Mutating a minibinder against a MarR family regulator

The starting design was an 86-residue helical minibinder directed at a MarR family transcriptional regulator from Bacillota. Its second helix lay across a largely hydrophobic patch, and its third faced an acidic region alongside. The structures and binding effects described here, however plausible, are only predictions.

Target sequence: MSDQRELTNRQLDILQFLELVGPSEEGDVALCIEIRPHELLLVPPSFTDIPVEYITRKALERLQEAGLVTFDGIVWEITSRGARHLSY

Starting binder sequence: NEIEEIIEIVIELAKKSSIKEKYFVILIFLIAIEIYILKKNPKSPEEKKKEKEKIIKKIDRKLKRAKEKNGNPEILILLKLLLELL

A model of the two together, with the target as the first chain:
Amino acid sequence: MSDQRELTNRQLDILQFLELVGPSEEGDVALCIEIRPHELLLVPPSFTDIPVEYITRKALERLQEAGLVTFDGIVWEITSRGARHLSY
Amino acid sequence: NEIEEIIEIVIELAKKSSIKEKYFVILIFLIAIEIYILKKNPKSPEEKKKEKEKIIKKIDRKLKRAKEKNGNPEILILLKLLLELL
């Protein structure tokens, strides 16, 4: 069994988000990762941003397979193993 | 009108935020938008109550995390204000 040594930038952003703000719904993860602070005056992306939700869901599933996040049916949460990945 | 004031405060806070706080600021903004939409165009009392409960649970989870990790009083104050607006 091999620990994943190299995460994508999106996977790292998701781990940072979940570590900082705690257990979150998939939609919040997707929007918060994609919105830049200087763009808050713009209307947030609509729910028709299917590629963003799909990409985020796939990244979360990969993190889950690696044991770095868990899903309880409502929210995604970082694990202790995932938090250790950020401490490096 | 009060929710619009919170949105203005959040935008100003976002301009000053460190990278660690930016996610909370963005999340508070999104929750404020959810509350605004809920208040402006309610469809049915039952649907409104269900959406209200979902938003309350979201805010409670973020309050818990903000107390554990951040300690920034402005984040806590804004989250509590969102609860009052519901």

On helix 2, binder Tyr23, Phe24, Ile26, Leu27, Phe29 and Leu30 covered a surface that included target Phe17, Leu20, Val21, Leu31, Cys32 and Leu40. On helix 3, binder Lys58, Arg61 and Arg65 formed salt bridges with target Asp28, Glu25 and Glu19, respectively. Each variant was made from the best design so far, called the parent, and its mutations were kept only if it improved on that parent.

1. In terms of predicted binding, p.Tyr23Val with p.Lys39Phe and p.Lys62Tyr was a large step backward. Binder Tyr23 had rested on target Gln16, Phe17, Leu20 and Ile33, and binder Lys62 had hydrogen-bonded to target Ser24 and the backbone before it. Binder Lys39 had no stable contact. The variant could not be placed reliably, leaving the cause open.

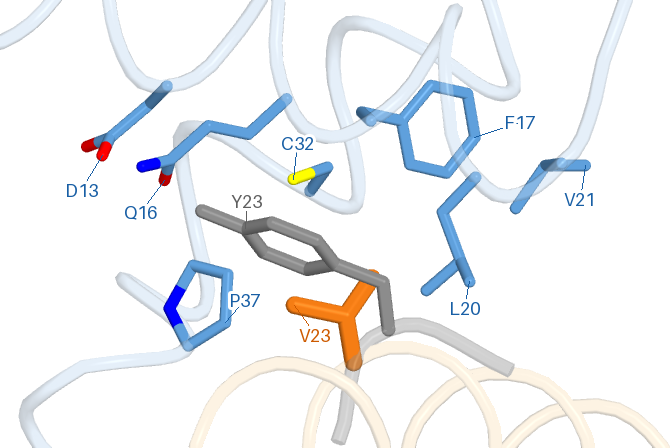
The site of p.Tyr23Val near target Gln16, Phe17 and Leu20, with the old side chain gray, the new one orange and target residues blue. Each close-up shows one of several predicted models, with close polar atoms joined by dashes; the text counts only contacts that most of the models share.

2. With p.Lys20Val, p.Leu30Phe and p.Lys62Thr applied, predicted binding was greatly reduced. Binder Lys20 had only grazed target Leu20, whereas binder Leu30 had nestled against target Leu31 and Ile35. No dependable complex emerged. Phenylalanine may have been too bulky there, and threonine too short to reach the hydrogen-bond partners of binder Lys62.

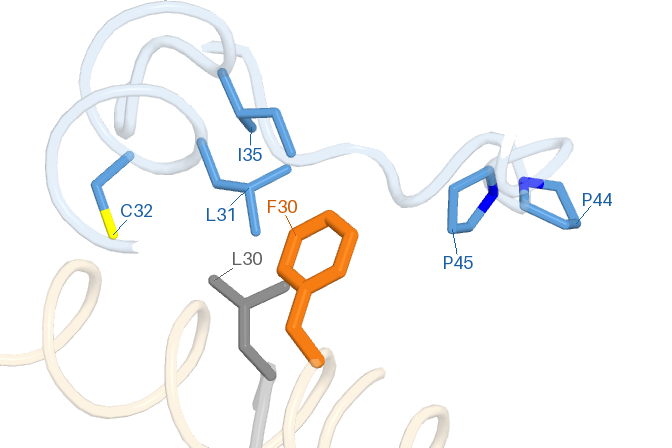
The p.Leu30Phe mutation beside target Leu31, Cys32 and Ile35.

3. When p.Glu34Tyr, p.Lys58Asn and p.Lys62Trp were tried, binding dropped steeply, per the model. The mutations removed a like-charge pairing between binder Glu34 and target Asp28, but also the charge that let binder Lys58 bridge to that aspartate. Losing both lysines may have outweighed any relief, although the new contacts were uncertain.

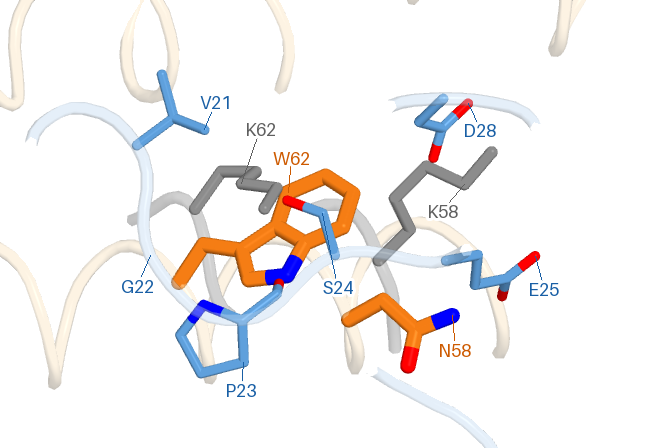
The p.Lys62Trp and p.Lys58Asn mutations, overlaid on the parent's pose, near target Val21, Ser24, Glu25 and Asp28.

4. The p.Ile11Phe, p.Lys22Ile and p.Lys58His variant's predicted affinity sank far below the parent's, and its position on the target was unresolved. Binder Ile11 and Lys22 had touched target Leu41 and Pro37, respectively. Histidine is shorter than lysine and mostly neutral, so it was perhaps a poor substitute in the salt bridge to target Asp28.

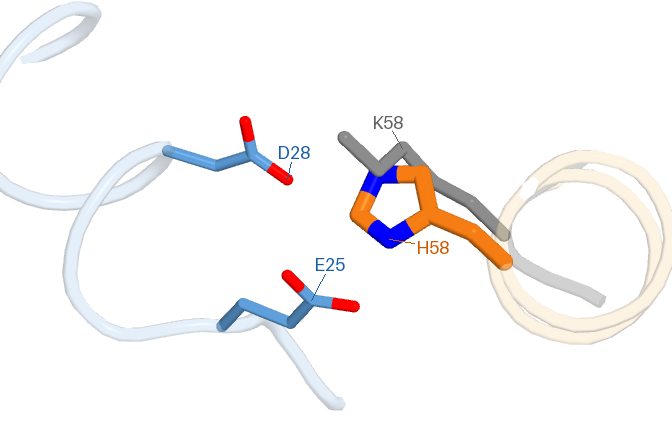
The p.Lys58His mutation, overlaid on the parent's pose, near target Glu25 and Asp28.

5. For predicted binding, p.Ile26His with p.Leu30Ile and p.Lys62Tyr was an improvement. Binder His26 kept the isoleucine's contacts with target Cys32 and Pro37, reached Arg36 and Leu40, and hydrogen-bonded to the Ile35 backbone. Binder Ile30 retained target Leu31 but lost Ile35. Binder Tyr62 traded the lysine's backbone bonds for packing against target Val21 and Ser24, with hydrogen bonds to Ser24 and Asp28. Rings that both pack and hydrogen-bond may suit this mixed surface, though no mutation was isolated. This variant became the parent.

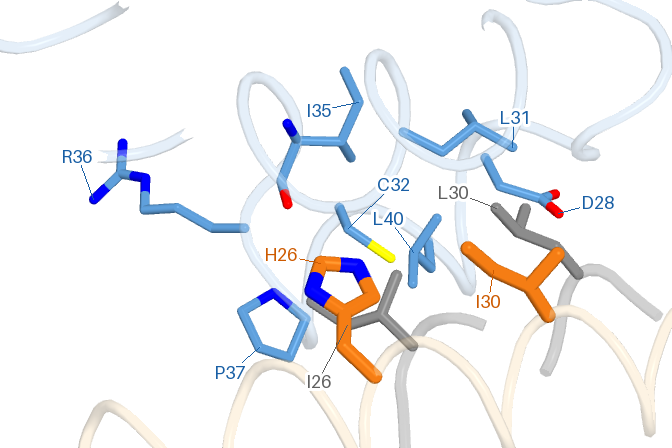
The p.Ile26His and p.Leu30Ile mutations among target Leu31, Cys32, Ile35, Pro37 and Leu40.

6. With p.Phe29Ile, p.Arg61Phe and p.Lys69Arg in place, modelled binding was much weaker, and no trustworthy arrangement was found. Binder Phe29 had covered target Leu40 and Leu41, and binder Arg61 had hydrogen-bonded to the backbone of target Pro23, which a phenyl ring cannot do. The mutation at binder position 69 at least preserved the positive charge facing target Glu19.

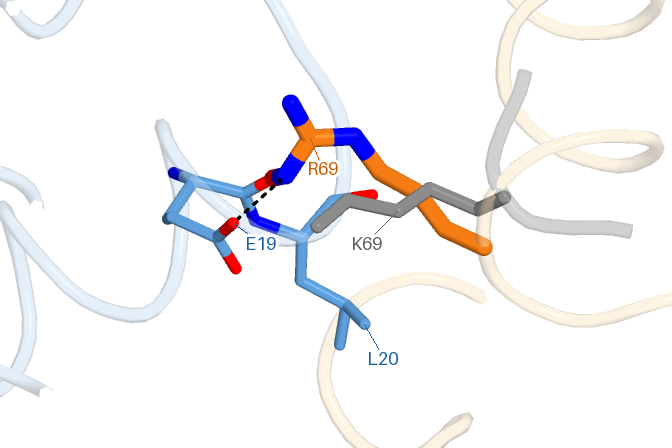
The p.Lys69Arg mutation beside target Glu19 and Leu20.

7. When p.Lys54Arg was tried alone, binding rose, per the model. The lysine, on binder helix 3, had made no lasting contact, but the arginine formed a salt bridge with target Glu25. Since the charge was unchanged, the gain plausibly came from arginine's longer reach and broad guanidinium group. Helix 2 also gained packing against target Phe17 and Leu20. The mutation was carried forward.

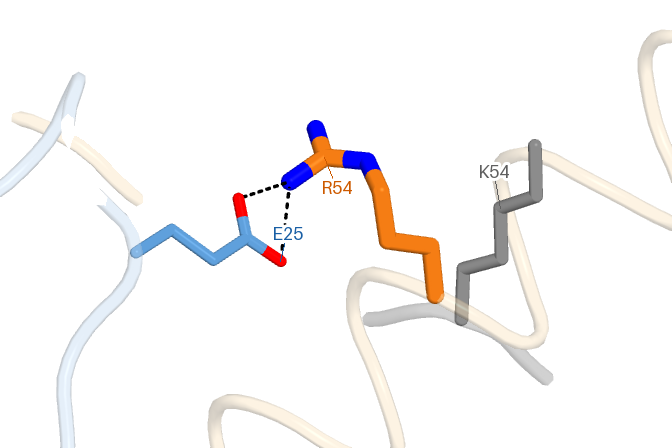
The p.Lys54Arg mutation beside target Glu25.

8. The p.Phe24Met, p.Ile30Met and p.Arg61Phe variant's computed affinity fell far below the parent's, with no clear binding mode. Binder Phe24 had lain on target Leu20 and Val21, and binder Ile30 on target Leu31 and Leu40. Flexible methionines may have filled these sites poorly, and binder position 61 could no longer form its salt bridge with target Glu25.

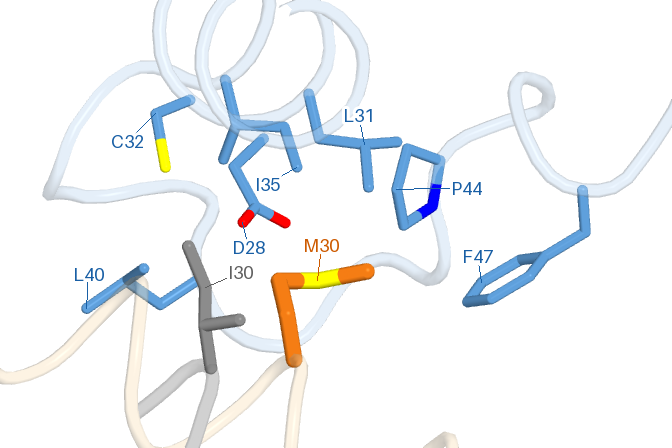
The p.Ile30Met mutation among target Leu31, Cys32, Ile35 and Leu40.

9. In terms of modelled binding, p.Ile30Glu with p.Arg61Tyr and p.Arg65Leu was a major setback. The variant had no reliable placement, but the chemistry suggested two problems. It put a carboxylate at a site facing target Leu31 and Leu40, and it removed arginines that had bonded to target Glu25 and the backbone of target Pro23 and Glu19.

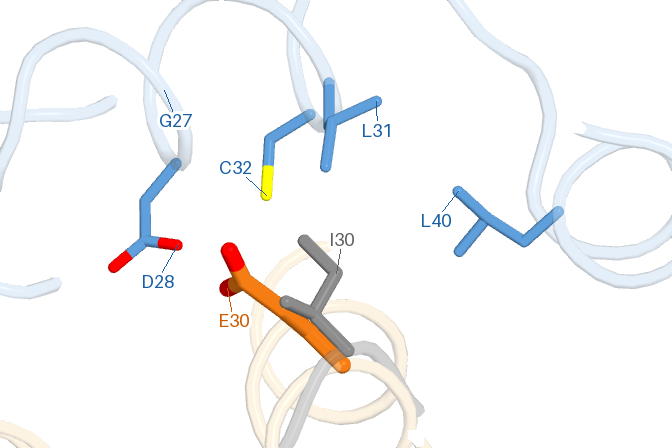
The p.Ile30Glu mutation, overlaid on the parent's pose, near target Asp28, Leu31 and Leu40.

10. With p.Ile11Lys, p.Tyr23Val and p.Asn41Ile applied, predicted binding was enhanced. Binder Val23 still met target Phe17 and Leu20, though not Ile33. Binder Lys11 gave up target Leu41, and binder position 41 remained out of steady contact. Elsewhere, binder Lys58 gained a salt bridge to target Glu25, while binder His26 lost its backbone hydrogen bonds. These mixed changes did not clearly explain the gain. The variant became the parent and now carried two mutations from variant 1, suggesting that p.Lys39Phe or the earlier sequence context had caused that loss.

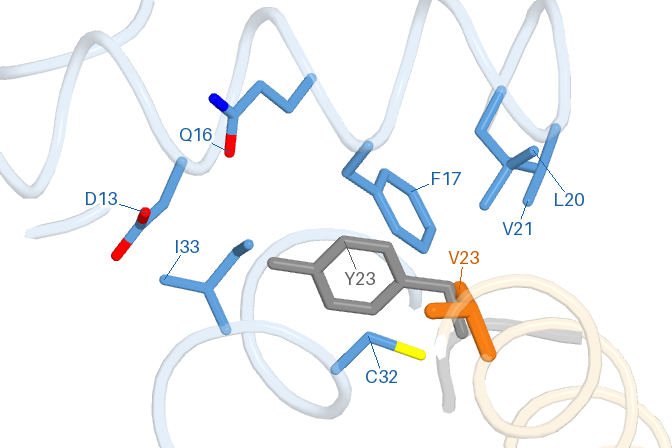
The p.Tyr23Val mutation near target Phe17, Leu20 and Ile33.

11. When p.Ile7Leu, p.Phe24Trp and p.Ile30Val were tried, modelled binding rose. Binder Trp24 set a larger ring on target Leu20 and Val21, and the smaller binder Val30 added target Cys32 to Leu31 and Leu40. Binder Leu7 lost a marginal touch on target Leu41. Binder His26 regained hydrogen bonds to the backbone of target Leu31 and Ile35, so helix 2 may have seated better, although binder Leu27 lost target Phe17. All three mutations were kept, their separate effects unknown.

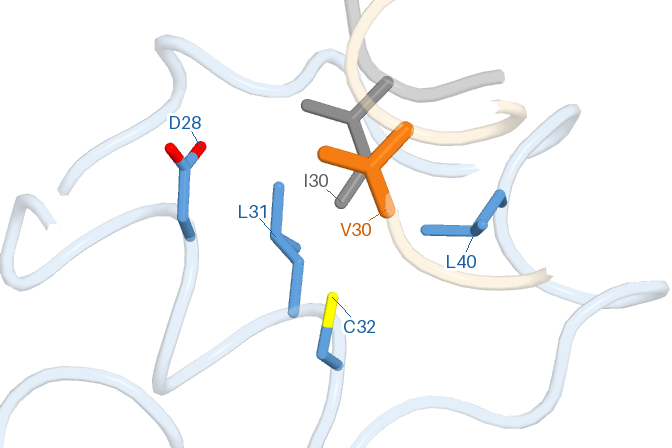
The p.Ile30Val mutation among target Leu31, Cys32 and Leu40.

12. The p.Phe29Met, p.Glu34Lys and p.Lys69Asp variant's predicted affinity sank well below the parent's, and its docking was uncertain. Reversing the charge of binder Glu34 might have suited target Asp28. However, binder Asp69 replaced a salt-bridge partner of target Glu19 with a like charge, and the ring covering target Leu40 was gone.

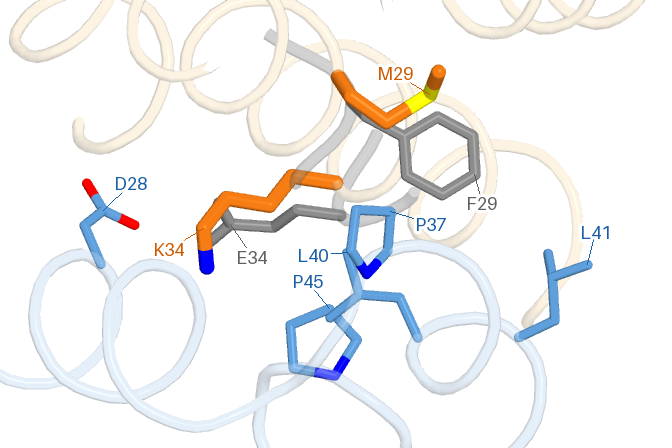
The p.Phe29Met and p.Glu34Lys mutations, overlaid on the parent's pose, near target Asp28, Leu40 and Leu41.

13. For computed binding, p.Leu27Ile with p.Phe29Lys and p.Arg65Asp was a large step backward, yielding no credible complex. Binder Leu27 had fitted against target Val21, Asp28 and Cys32, where a change in branching could matter. The other mutations introduced charge opposite target Leu40 and probably turned an attraction to target Glu19 into repulsion.

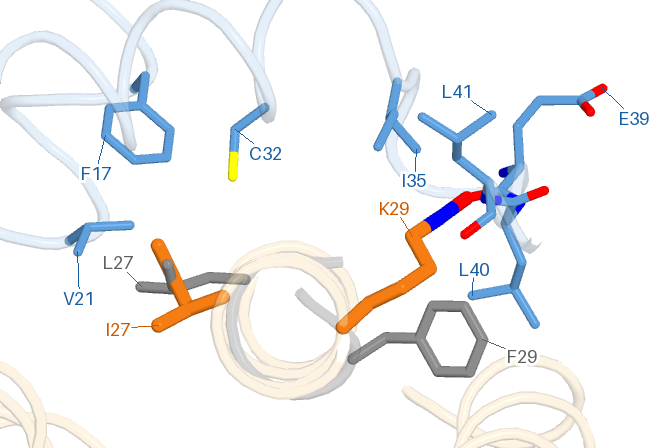
The p.Leu27Ile and p.Phe29Lys mutations near target Val21, Cys32 and Leu40.

14. With p.Glu21Ile, p.Trp24Leu and p.His26Phe applied, predicted binding was sharply reduced. Binder position 21, in a loop, had no steady contact either way. Binder Leu24 still met target Leu20 and Val21, but with a smaller side chain. Binder Phe26 packed against target Cys32, Pro37 and Leu40, yet lacked the ring nitrogens needed for histidine's backbone hydrogen bonds. Either loss could have contributed.

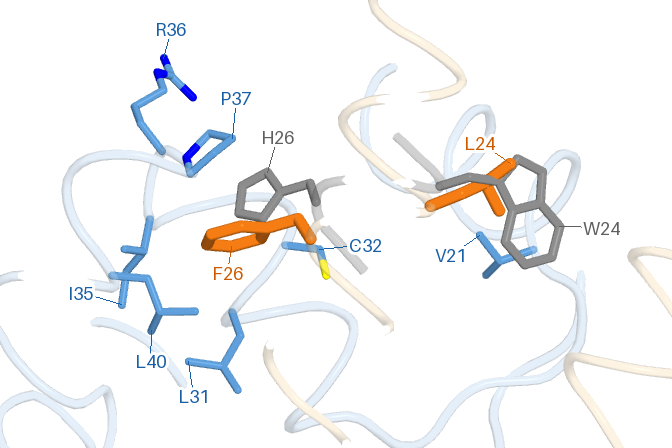
The p.His26Phe and p.Trp24Leu mutations near target Val21, Leu31, Cys32, Ile35 and Pro37.

15. When p.Leu27Tyr, p.Ile33Thr and p.Arg61Tyr were tried, binding dropped heavily, per the model, and no pose was convincing. Tyrosine may have crowded the site of binder Leu27 against target Val21, Asp28 and Cys32. Threonine offered target Pro45 less nonpolar surface than binder Ile33 had. Binder Arg61 had only brushed the target in this parent.

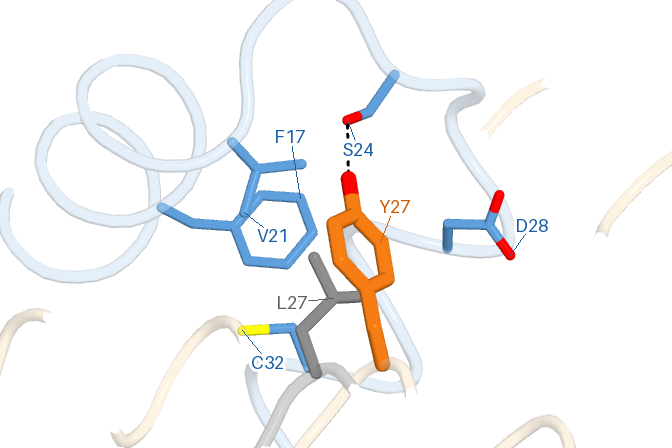
The p.Leu27Tyr mutation among target Phe17, Val21, Asp28 and Cys32.

16. The p.Val23Leu variant's predicted affinity fell below the parent's. Leucine touched target Phe17 and Leu20 just as valine had, and binder Leu7 even gained contact with target Leu41. The contacts therefore did not explain the decline, though the more compact valine may have fitted better.

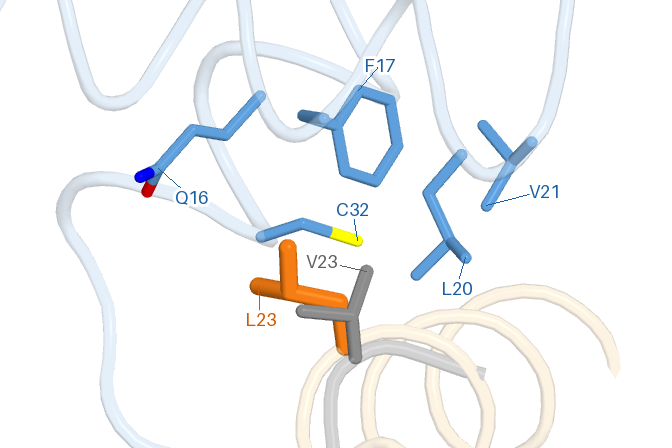
The p.Val23Leu mutation beside target Phe17, Leu20 and Val21.

17. In terms of predicted binding, p.Leu7Phe with p.Glu34Lys and p.Arg65Met was a substantial loss, and the complex was poorly defined. Binder Leu7 had lacked any regular contact. Methionine might have mimicked the packing of binder Arg65 against target Val21 and Gly22, but not its salt bridge and backbone hydrogen bond to Glu19. Any benefit of binder Lys34 near target Asp28 remained hidden.

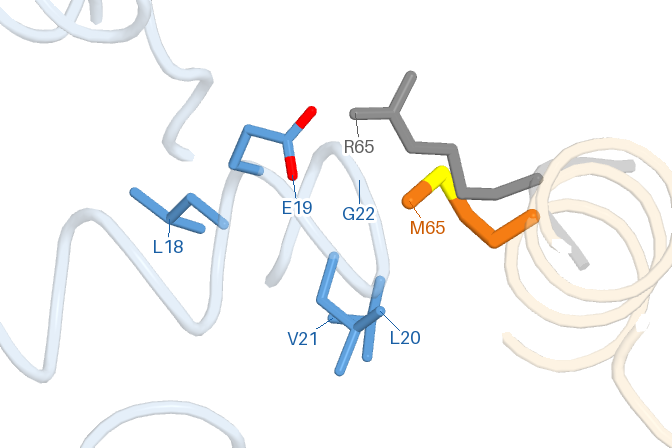
The p.Arg65Met mutation, overlaid on the parent's pose, near target Glu19, Val21 and Gly22.

18. With p.Trp24Phe, p.His26Ala and p.Phe29Tyr applied, modelled binding was greatly reduced. Binder Phe24 kept target Leu20 and Val21, and binder Tyr29 added target Leu41 to Leu40. Binder Ala26 still touched target Cys32 and Pro37 but made no hydrogen bonds. As in variant 14, binder Trp24 and His26 were removed together, so their contributions could not be separated.

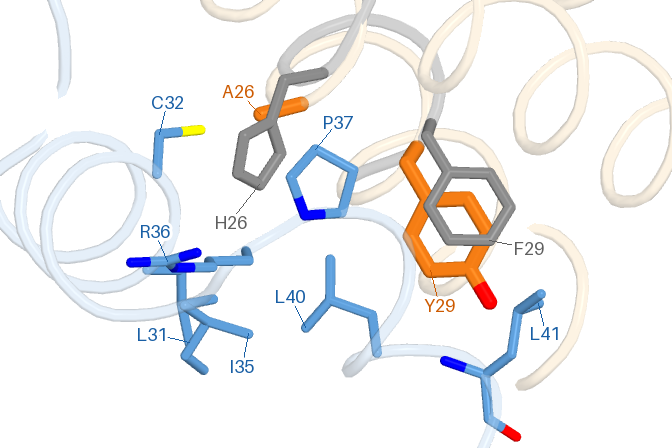
The p.His26Ala and p.Phe29Tyr mutations near target Cys32, Ile35, Pro37, Leu40 and Leu41.

19. When p.Leu27Phe was tried alone, predicted binding dropped steeply. This single change on binder helix 2 left the complex without a reliable pose. The space against target Val21, Asp28 and Cys32 apparently suited leucine's shape but not a rigid aromatic ring, consistent with the tyrosine in variant 15.

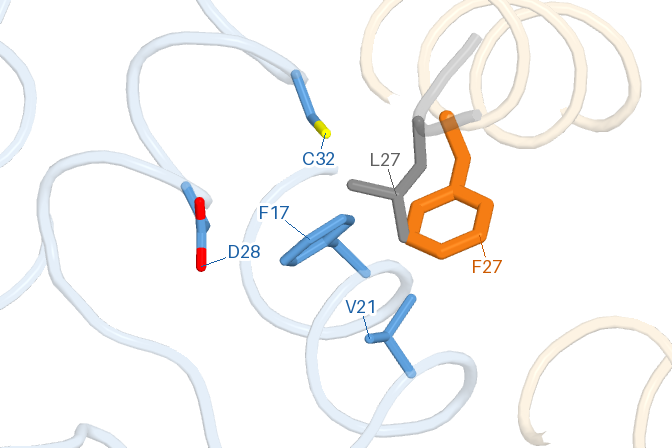
The p.Leu27Phe mutation among target Phe17, Val21, Asp28 and Cys32.

The best design overall was variant 11, which had a confidently modelled interface and far better predicted binding than the starting design. It carried p.Ile7Leu, p.Ile11Lys, p.Tyr23Val, p.Phe24Trp, p.Ile26His, p.Leu30Val, p.Asn41Ile, p.Lys54Arg and p.Lys62Tyr.

Final binder sequence: NEIEEILEIVKELAKKSSIKEKVWVHLIFVIAIEIYILKKIPKSPEEKKKEKERIIKKIDRYLKRAKEKNGNPEILILLKLLLELL

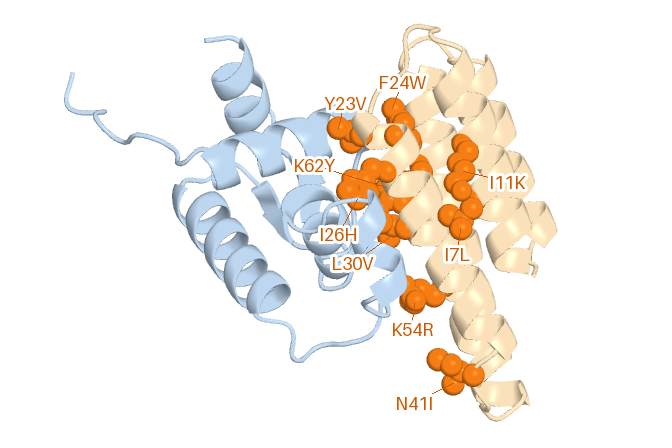
The whole final complex, with the target pale blue, the binder pale orange and side chains that differ from the start as orange spheres.

On the target's hydrophobic patch, the predictions favored closely fitted side chains from binder helix 2: Val23 and Trp24 over target Phe17, Leu20 and Val21; Leu27 against target Val21 and Cys32; and Phe29 and Val30 against target Leu40 and Leu31. Binder Ile33 and Ile37 extended the packing to target Pro45. At binder position 26, they favored histidine, which could both pack and hydrogen-bond to the target backbone.

On the acidic side, the predictions favored long, positive side chains: binder Arg54 and Lys58 for target Glu25 and Asp28, and binder Arg65 and Lys69 for target Glu19. Between them, binder Tyr62 combined packing with hydrogen bonds to target Ser24 and Asp28.

Single mutations supported arginine at binder position 54 and argued against phenylalanine at 27 and leucine at 23. Less directly, because the mutations came in groups, the predictions disfavored charges on the hydrophobic patch, aromatic replacements for binder Arg61, and removing or reversing the positive charges facing the target's acids.